The binder covers a largely helical face of a cation-binding protein from Bacteroidota. Leucines and a tryptophan form a hydrophobic patch there, bordered by lysines, arginines and glutamines, with loops at its edges. All structures and binding changes here are computed, and none has been checked by measurement.

Target sequence: MAIKRNPSLQEYSKDHHQALLLCWKIQVGFSKGIAAERIKAYSDWFYENHILEHFQLEEKYMFPVLGNENKLVIQALEEHKILLALFTDTTQIETSLKQIQTLLKSHIRFEEQILFNEIQNAATPEELEKIAQFHSDKKYKDNLNDVFWR

Starting binder: MKELKKEFKKELKKIFGDNEDLVNETLEVLFLMMEYYAYAEKGKKPGDISEEDVLEFFEYILDKAKNLSDVDEEFYKILKKLYKEFKKKYQ

Co-folded model of the target and the binder:
Amino acid sequence: MAIKRNPSLQEYSKDHHQALLLCWKIQVGFSKGIAAERIKAYSDWFYENHILEHFQLEEKYMFPVLGNENKLVIQALEEHKILLALFTDTTQIETSLKQIQTLLKSHIRFEEQILFNEIQNAATPEELEKIAQFHSDKKYKDNLNDVFWR
Amino acid sequence: MKELKKEFKKELKKIFGDNEDLVNETLEVLFLMMEYYAYAEKGKKPGDISEEDVLEFFEYILDKAKNLSDVDEEFYKILKKLYKEFKKKYQ
């Protein structure tokens, strides 16, 4: 069944657009032979400035719609935990970056195609308003200090 | 969707040559964005989108590029090329 994204969730889906571009930039870096430390510096910035807040907002305002015992929420929380550990890993930078690239895409697909549809179908109007209210509509501003993917 | 993937992969190989990993990643990112557009903006399964919907997707994503042009010029150059080639074929 086709499900149109509820306006209250659209900003969270826009966040995923930038996360997919992170995955692409990581691959460009590897394909160009860019030192993993340069790619990691960008990934750290993206983690600190976008991923951490995005996950926190989902966990605070979206996941409670289905509840902590819901199997889809359990999966999402576990994937958040794994991804945050990969973003903060300093011991195997190249391996962690490649795992971020793969897992972040599969996590986004899971959220967009399954989890967000279940959340918007279950949410009350009050819950939908809260979800929309607490997401910043601030324009994304990329880190241009080292544009290794250009 | 399978036929479209073949066409875009062919165009991406012209851009990236034998860099299979970059071709595949670009294709995967592109199609994840298109799947989002199909579900979120059109209320359709990806297999049900029309050629007009694909044109609308490119216009949607390229409009977002205007708002992000100073942060990701290389990816959106690729999108512009794919849009140009698809538009020629659709017409």

The binder's second helix lies along this face, with support from its third and fourth. Every change is to the binder, and each candidate is compared with the reference, the best design so far.

## Candidate 1

Glu25 to Lys comes with Glu41 to Met, both in helix 2. Glu25 rests on target Trp24 and Gln27, hydrogen-bonds to Gln101 and forms a salt bridge with Lys105, while Glu41 only grazes the target.

Carrying both changes, the binder is predicted to interact more weakly than the reference. The new lysine keeps only target Gln27, and Met41 stays peripheral. Putting a positive charge beside target Lys105 is the likely cost.

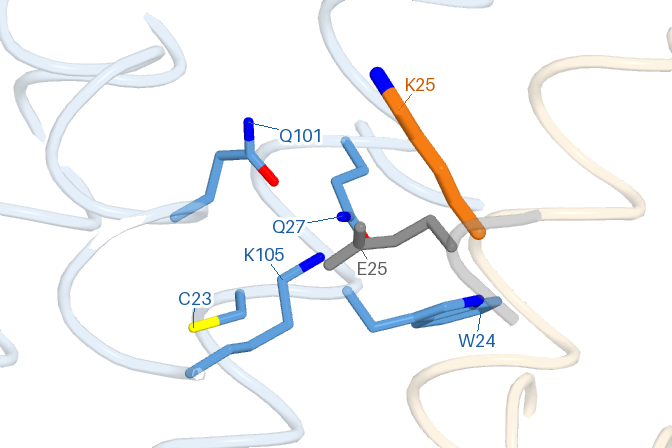
Glu25 to Lys near target Trp24, Gln27, Gln101 and Lys105, with the old side chain gray, the new one orange and target residues blue. Here and below, any dashes link polar atoms that lie close in one sampled model; the text follows the consensus of the predictions, so the two can differ.

## Candidate 2

Tyr39, which lies against target Gln113, changes to Phe. Val71, a loop residue without a lasting contact, changes to Ile.

The binder bearing them is expected to engage about as tightly as the reference. Both new side chains only brush the target, and polar contacts gained elsewhere may offset those lost. The reference stands.

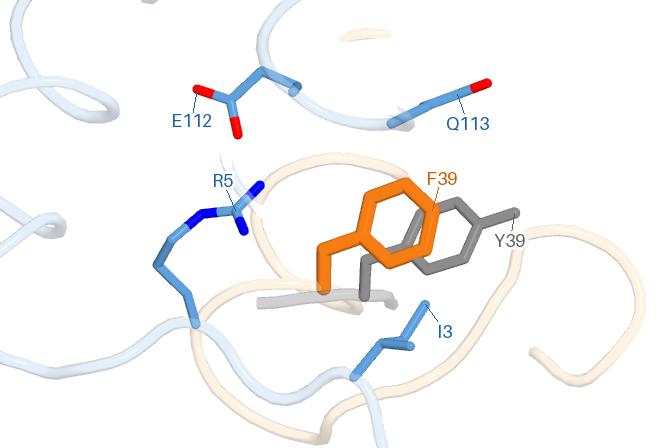
Tyr39 to Phe, with target Ile3, Arg5, Glu112 and Gln113.

## Candidate 3

The changes are Glu51 to Lys, Val71 to Phe, Lys89 to Tyr and Tyr90 to Phe. None of the original residues touches the target steadily.

If tested, this set should come out roughly level with the reference. Phe71 reaches target Leu21, but binder Ile61 and Tyr76 lose target His17, perhaps cancelling the gain. The other three remain off the interface, and nothing is carried forward.

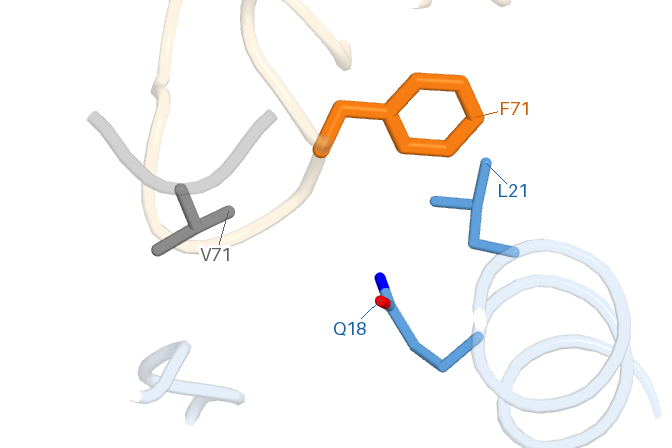
Val71 to Phe near target Gln18 and Leu21, with the old binder laid onto the new pose.

## Candidate 4

Lys45 to Asn alters a loop residue that skims target Ala2. Tyr90 to His lies away from the interface, in helix 4.

If the binder takes on both, its engagement will likely be enhanced, and this becomes the reference. Asn45 settles against target Ala2, while His90 makes no steady contact. So small a difference in contacts hardly explains the gain, and neither change can be credited alone.

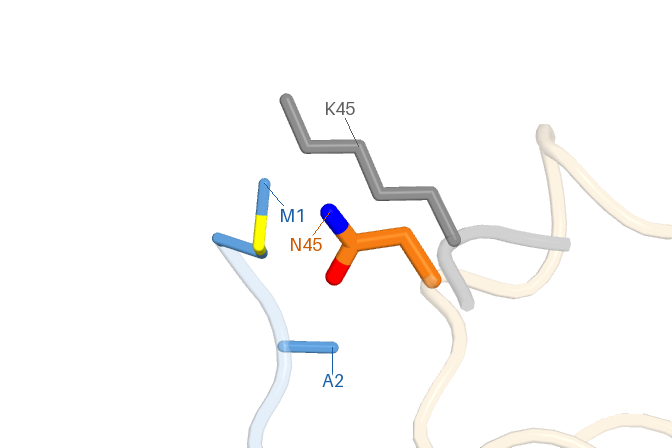
Lys45 to Asn, with target Met1 and Ala2.

## Candidate 5

Ala40, in helix 2 against target Arg5, changes to Pro. Ile61, in helix 3 against target His17, changes to Val.

For this variant, predicted affinity falls relative to the reference. Pro40 touches target Lys4 and Arg5, but the shorter Val61 no longer reaches His17. Proline also lacks a backbone NH and may strain the helix, so either change could be responsible.

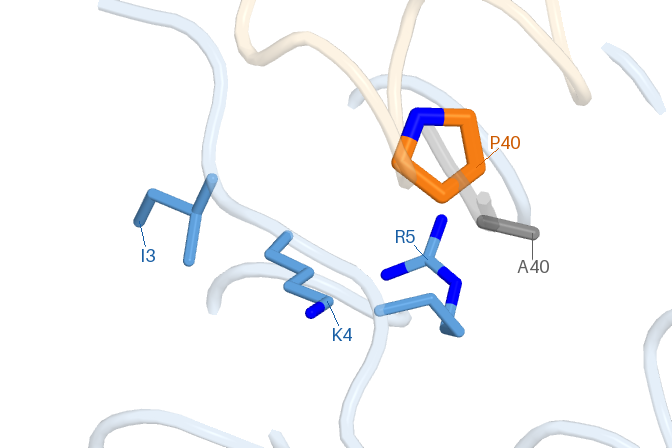
Ala40 to Pro, with target Ile3, Lys4 and Arg5.

## Candidate 6

This candidate combines Glu25 to Gln, Tyr39 to Leu, Ala40 to Asp and Asp70 to Phe. Glu25 pairs with target Lys105, Tyr39 contacts Ala2 and Gln113, Ala40 meets Arg5, and Asp70 grazes Gln18 and Tyr140.

Carrying these, the binder forms a weaker modelled interaction than the reference. Gln25 trades the salt bridge for a hydrogen bond, and Leu39 loses target Gln113. Asp40 pairs with target Arg5 but sits near the like-charged Glu112. These costs may outweigh Phe70's new contacts with target His17 and Gln18.

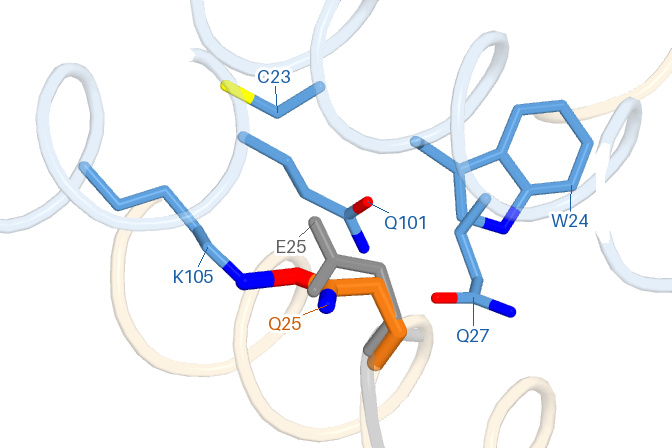
Glu25 to Gln, with target Trp24, Gln27, Gln101 and Lys105.

## Candidate 7

The changes are Asn19 to Asp, Met33 to Phe, Leu68 to Glu and Asp70 to Leu. Asn19 hydrogen-bonds to target Ser31, and Met33 covers target His17, Leu20 and Leu21. Binder Leu68 has no steady partner, and Asp70 makes only glancing contact.

The binder bearing all four is predicted to engage more tightly and becomes the reference. Asp19 and Phe33 keep their predecessors' partners. Glu68 forms a salt bridge with target Lys14, while Leu70 lies against Lys14 and His17 and bonds to Gln18 through its backbone. Nearby, binder Ser69 gains target Gln18 and binder Asp72 pairs with target Lys25, although Asn45 and Ile61 lose their packing. A better-seated loop and a rigid ring on the hydrophobic patch plausibly help, but no change is isolated.

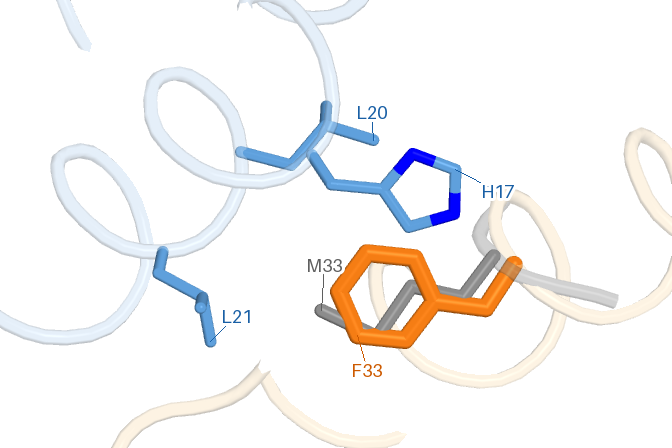
Met33 to Phe, with target His17, Leu20 and Leu21.

## Candidate 8

Phe33 to Ser comes with Ala40 to Asn. Phe33 covers target His17, Leu20 and Leu21, and Ala40 now shares a backbone hydrogen bond with target Arg5.

If tested, the pair should come out far behind the reference. Ser33 hydrogen-bonds to target His17 but leaves both leucines, and Asn40 still touches Arg5 without the backbone bond. Uncovering the hydrophobic patch is probably the larger cost.

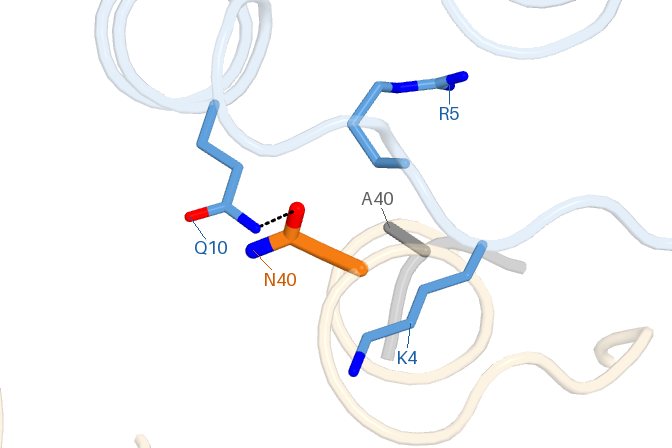
Ala40 to Asn, with target Lys4, Arg5 and Gln10.

## Candidate 9

Here the changes are Glu28 to Leu, Tyr36 to Phe, Glu68 to Gln and Phe75 to Leu. The glutamates pair with target Lys105 and Lys14, respectively. Tyr36 touches target Ser13, His17 and Glu112, and Phe75 spans target Leu21 and Trp24.

If the binder takes these on, its engagement will likely be impaired. Both salt bridges disappear, Leu75 keeps only target Trp24, and Phe36 shifts toward target Leu20, Ile108 and Arg109. Lost charge pairing and thinner hydrophobic cover could each contribute.

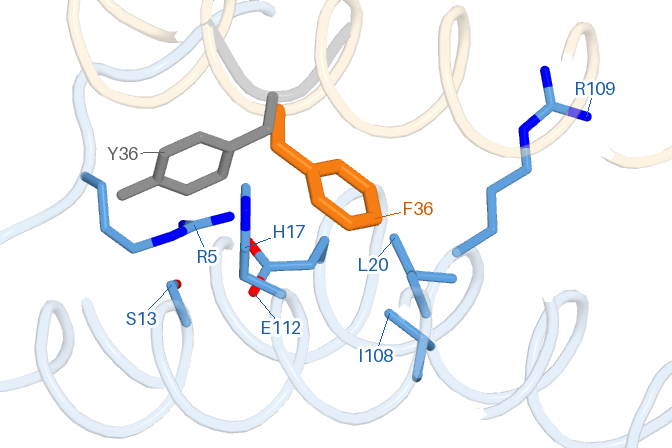
Tyr36 to Phe, with target Ser13, His17, Leu20, Ile108, Arg109 and Glu112.

## Candidate 10

Val29 to Ala, Tyr36 to His, Glu68 to Asp and Asp72 to Glu come together. Val29 sits on target Leu20, Tyr36 on Ser13, His17 and Glu112, and Glu68 pairs with Lys14. Asp72 contacts target Leu21, Lys25 and Trp149.

For this variant, computed affinity falls sharply. Ala29 loses target Leu20, and Asp68 loses Lys14. Glu72 leaves target Leu21 and moves its salt bridge from Lys25 to Arg150, while His36 hydrogen-bonds to Glu112. Side-chain length seems to matter even when charge is conserved, though the causes cannot be separated.

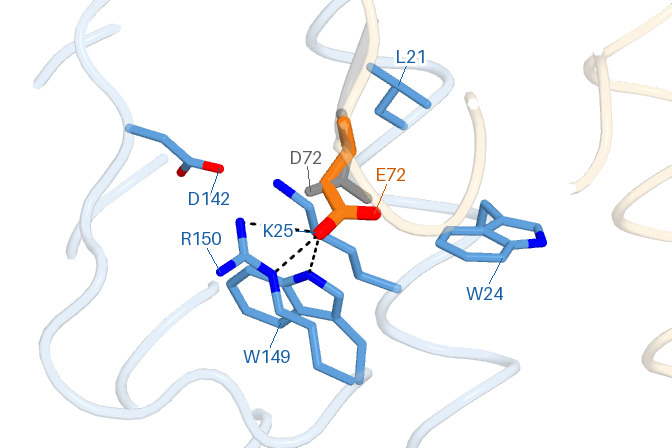
Asp72 to Glu, with target Leu21, Lys25, Trp149 and Arg150.

## Candidate 11

Tyr39 to Phe returns, now with Glu41 to Ile. Tyr39 touches target Ala2 and Gln113, and Glu41 skims target Lys4.

Carrying both, the binder forms a predicted interaction that about matches the reference's. The contacts persist, suggesting that the tyrosine hydroxyl and the glutamate charge add little here. The reference stands.

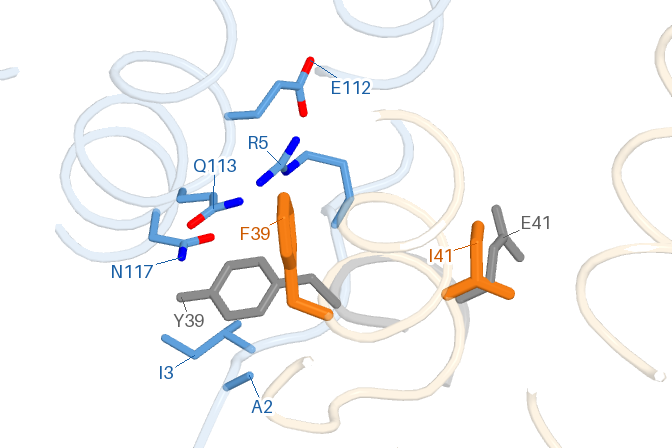
Tyr39 to Phe and Glu41 to Ile, with target Ala2, Arg5, Glu112 and Gln113.

## Candidate 12

The changes are Ser50 to Thr, Leu55 to Phe, Ser69 to Gly and Val71 to Ile. The first two lie off the interface. Ser69 makes a backbone hydrogen bond to target Gln18, and Val71 now rests on target Leu21.

The binder bearing them is expected to engage about as tightly as the reference, which stays. Thr50 and Phe55 find no partner, and Gly69 and Ile71 make only light contact, so these two loop contacts appear dispensable.

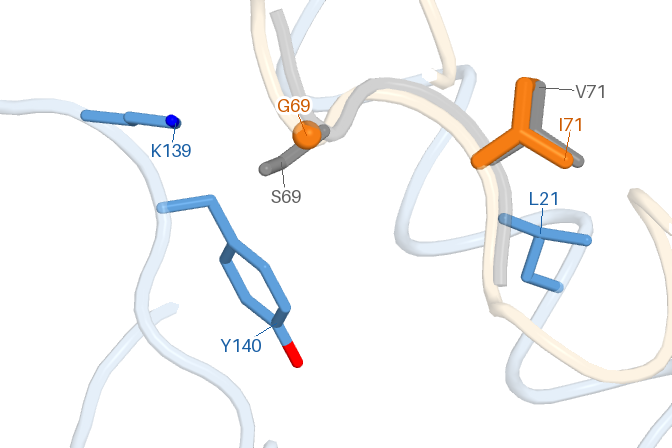
Ser69 to Gly and Val71 to Ile, with target Leu21, Lys139 and Tyr140.

## Candidate 13

Tyr39 to Lys comes with Asn45 back to Lys. Tyr39 contacts target Ala2 and Gln113, while Asn45 now only brushes target Met1 and Ala2.

If tested, this pair should finish about level with the reference, and it is not retained. Lys39 keeps target Gln113, and Lys45 has no steady contact. This edge seems tolerant, and Asn45 looks unnecessary in this background.

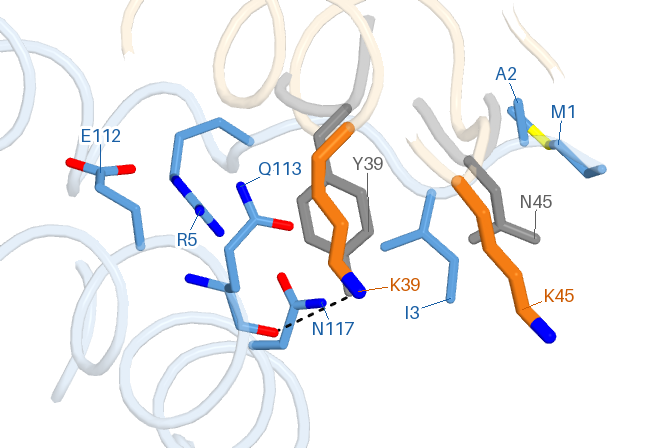
Tyr39 to Lys and Asn45 to Lys, with target Met1, Ala2, Glu112 and Gln113.

## Candidate 14

Asp19, hydrogen-bonded to target Ser31, changes back to Asn. Ile78, in helix 4 against target Trp24, changes to Val.

If the binder takes on both, its engagement will likely be preserved, leaving the reference in place. Asn19 keeps the hydrogen bond, which apparently needs no charge. Val78 loses target Trp24, but binder Leu22 picks it up, possibly compensating.

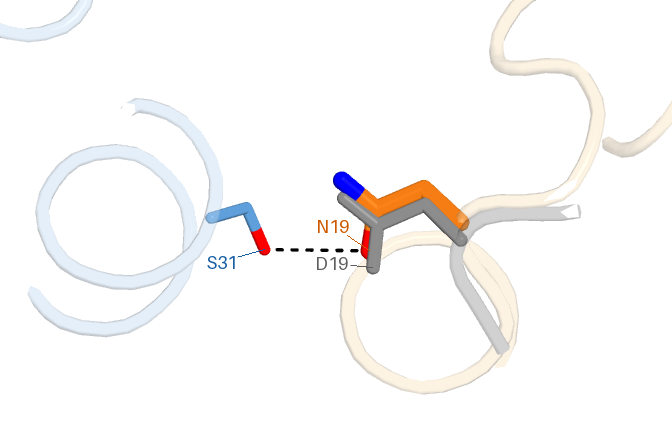
Asp19 to Asn, with target Ser31.

## Candidate 15

The changes are Val29 to Asp, Tyr39 to Phe, Asn67 to Asp and Leu70 to Thr. Val29 contacts target Leu20, Tyr39 meets Ala2 and Gln113, Asn67 grazes Lys139, and Leu70 covers Lys14 and His17.

For this variant, predicted affinity drops far below the reference's. Asp29 and Asp67 gain salt bridges with target Lys105 and Lys139, and Phe39 keeps its partners. However, Asp29 leaves target Leu20, Thr70 retains only the backbone bond to Gln18, and binder Glu68 loses target Lys14. The new charge pairs apparently cannot replace what is lost.

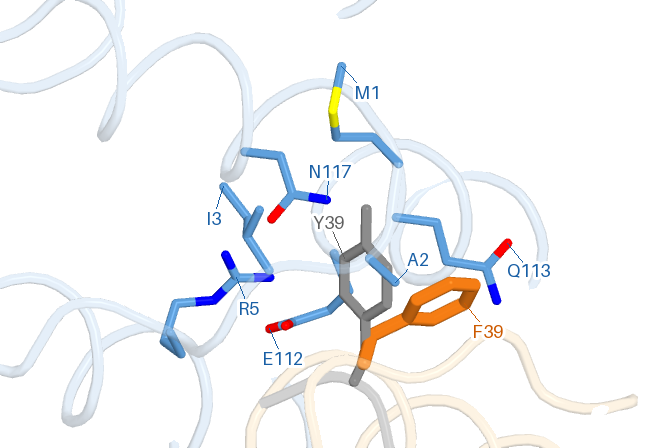
Tyr39 to Phe, with target Ala2, Arg5, Glu112 and Gln113.

## The design and its lessons

Candidate 7 is the best design overall, with a confidently modelled interface and tighter predicted binding than the start. It carries Lys45 to Asn and Tyr90 to His from candidate 4, plus Asn19 to Asp, Met33 to Phe, Leu68 to Glu and Asp70 to Leu.

Final binder: MKELKKEFKKELKKIFGDDEDLVNETLEVLFLFMEYYAYAEKGKNPGDISEEDVLEFFEYILDKAKNESLVDEEFYKILKKLYKEFKKKHQ

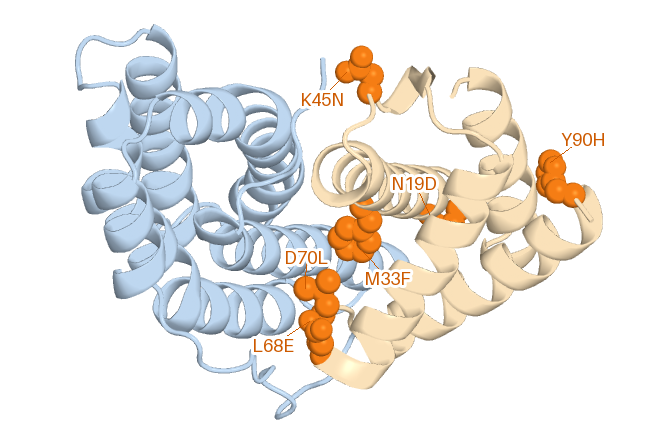
The whole final complex, with the target pale blue, the binder pale orange and side chains that differ from the start as orange spheres.

Because changes came in groups, the lessons for single positions are inferences. The predictions favor hydrophobic cover over target His17, Leu20, Leu21 and Trp24, supplied by binder Val29, Phe33, Leu70 and Phe75. Around that patch, they favor acids of suitable reach: binder Glu25 and Glu28 for target Lys105, Glu68 for target Lys14, and Asp72 for target Lys25. They also favor keeping binder Tyr36 near target His17 and Glu112, and a small Ala40 beside target Arg5. Binder positions 19, 39, 41, 45 and 71 look more forgiving.

The predictions argue against small or polar residues at binder positions 29 and 33, proline at 40, and removing or reversing the negative charges that face the target's lysines. Above all, they favor keeping the hydrophobic patch covered over trading that cover for an extra salt bridge.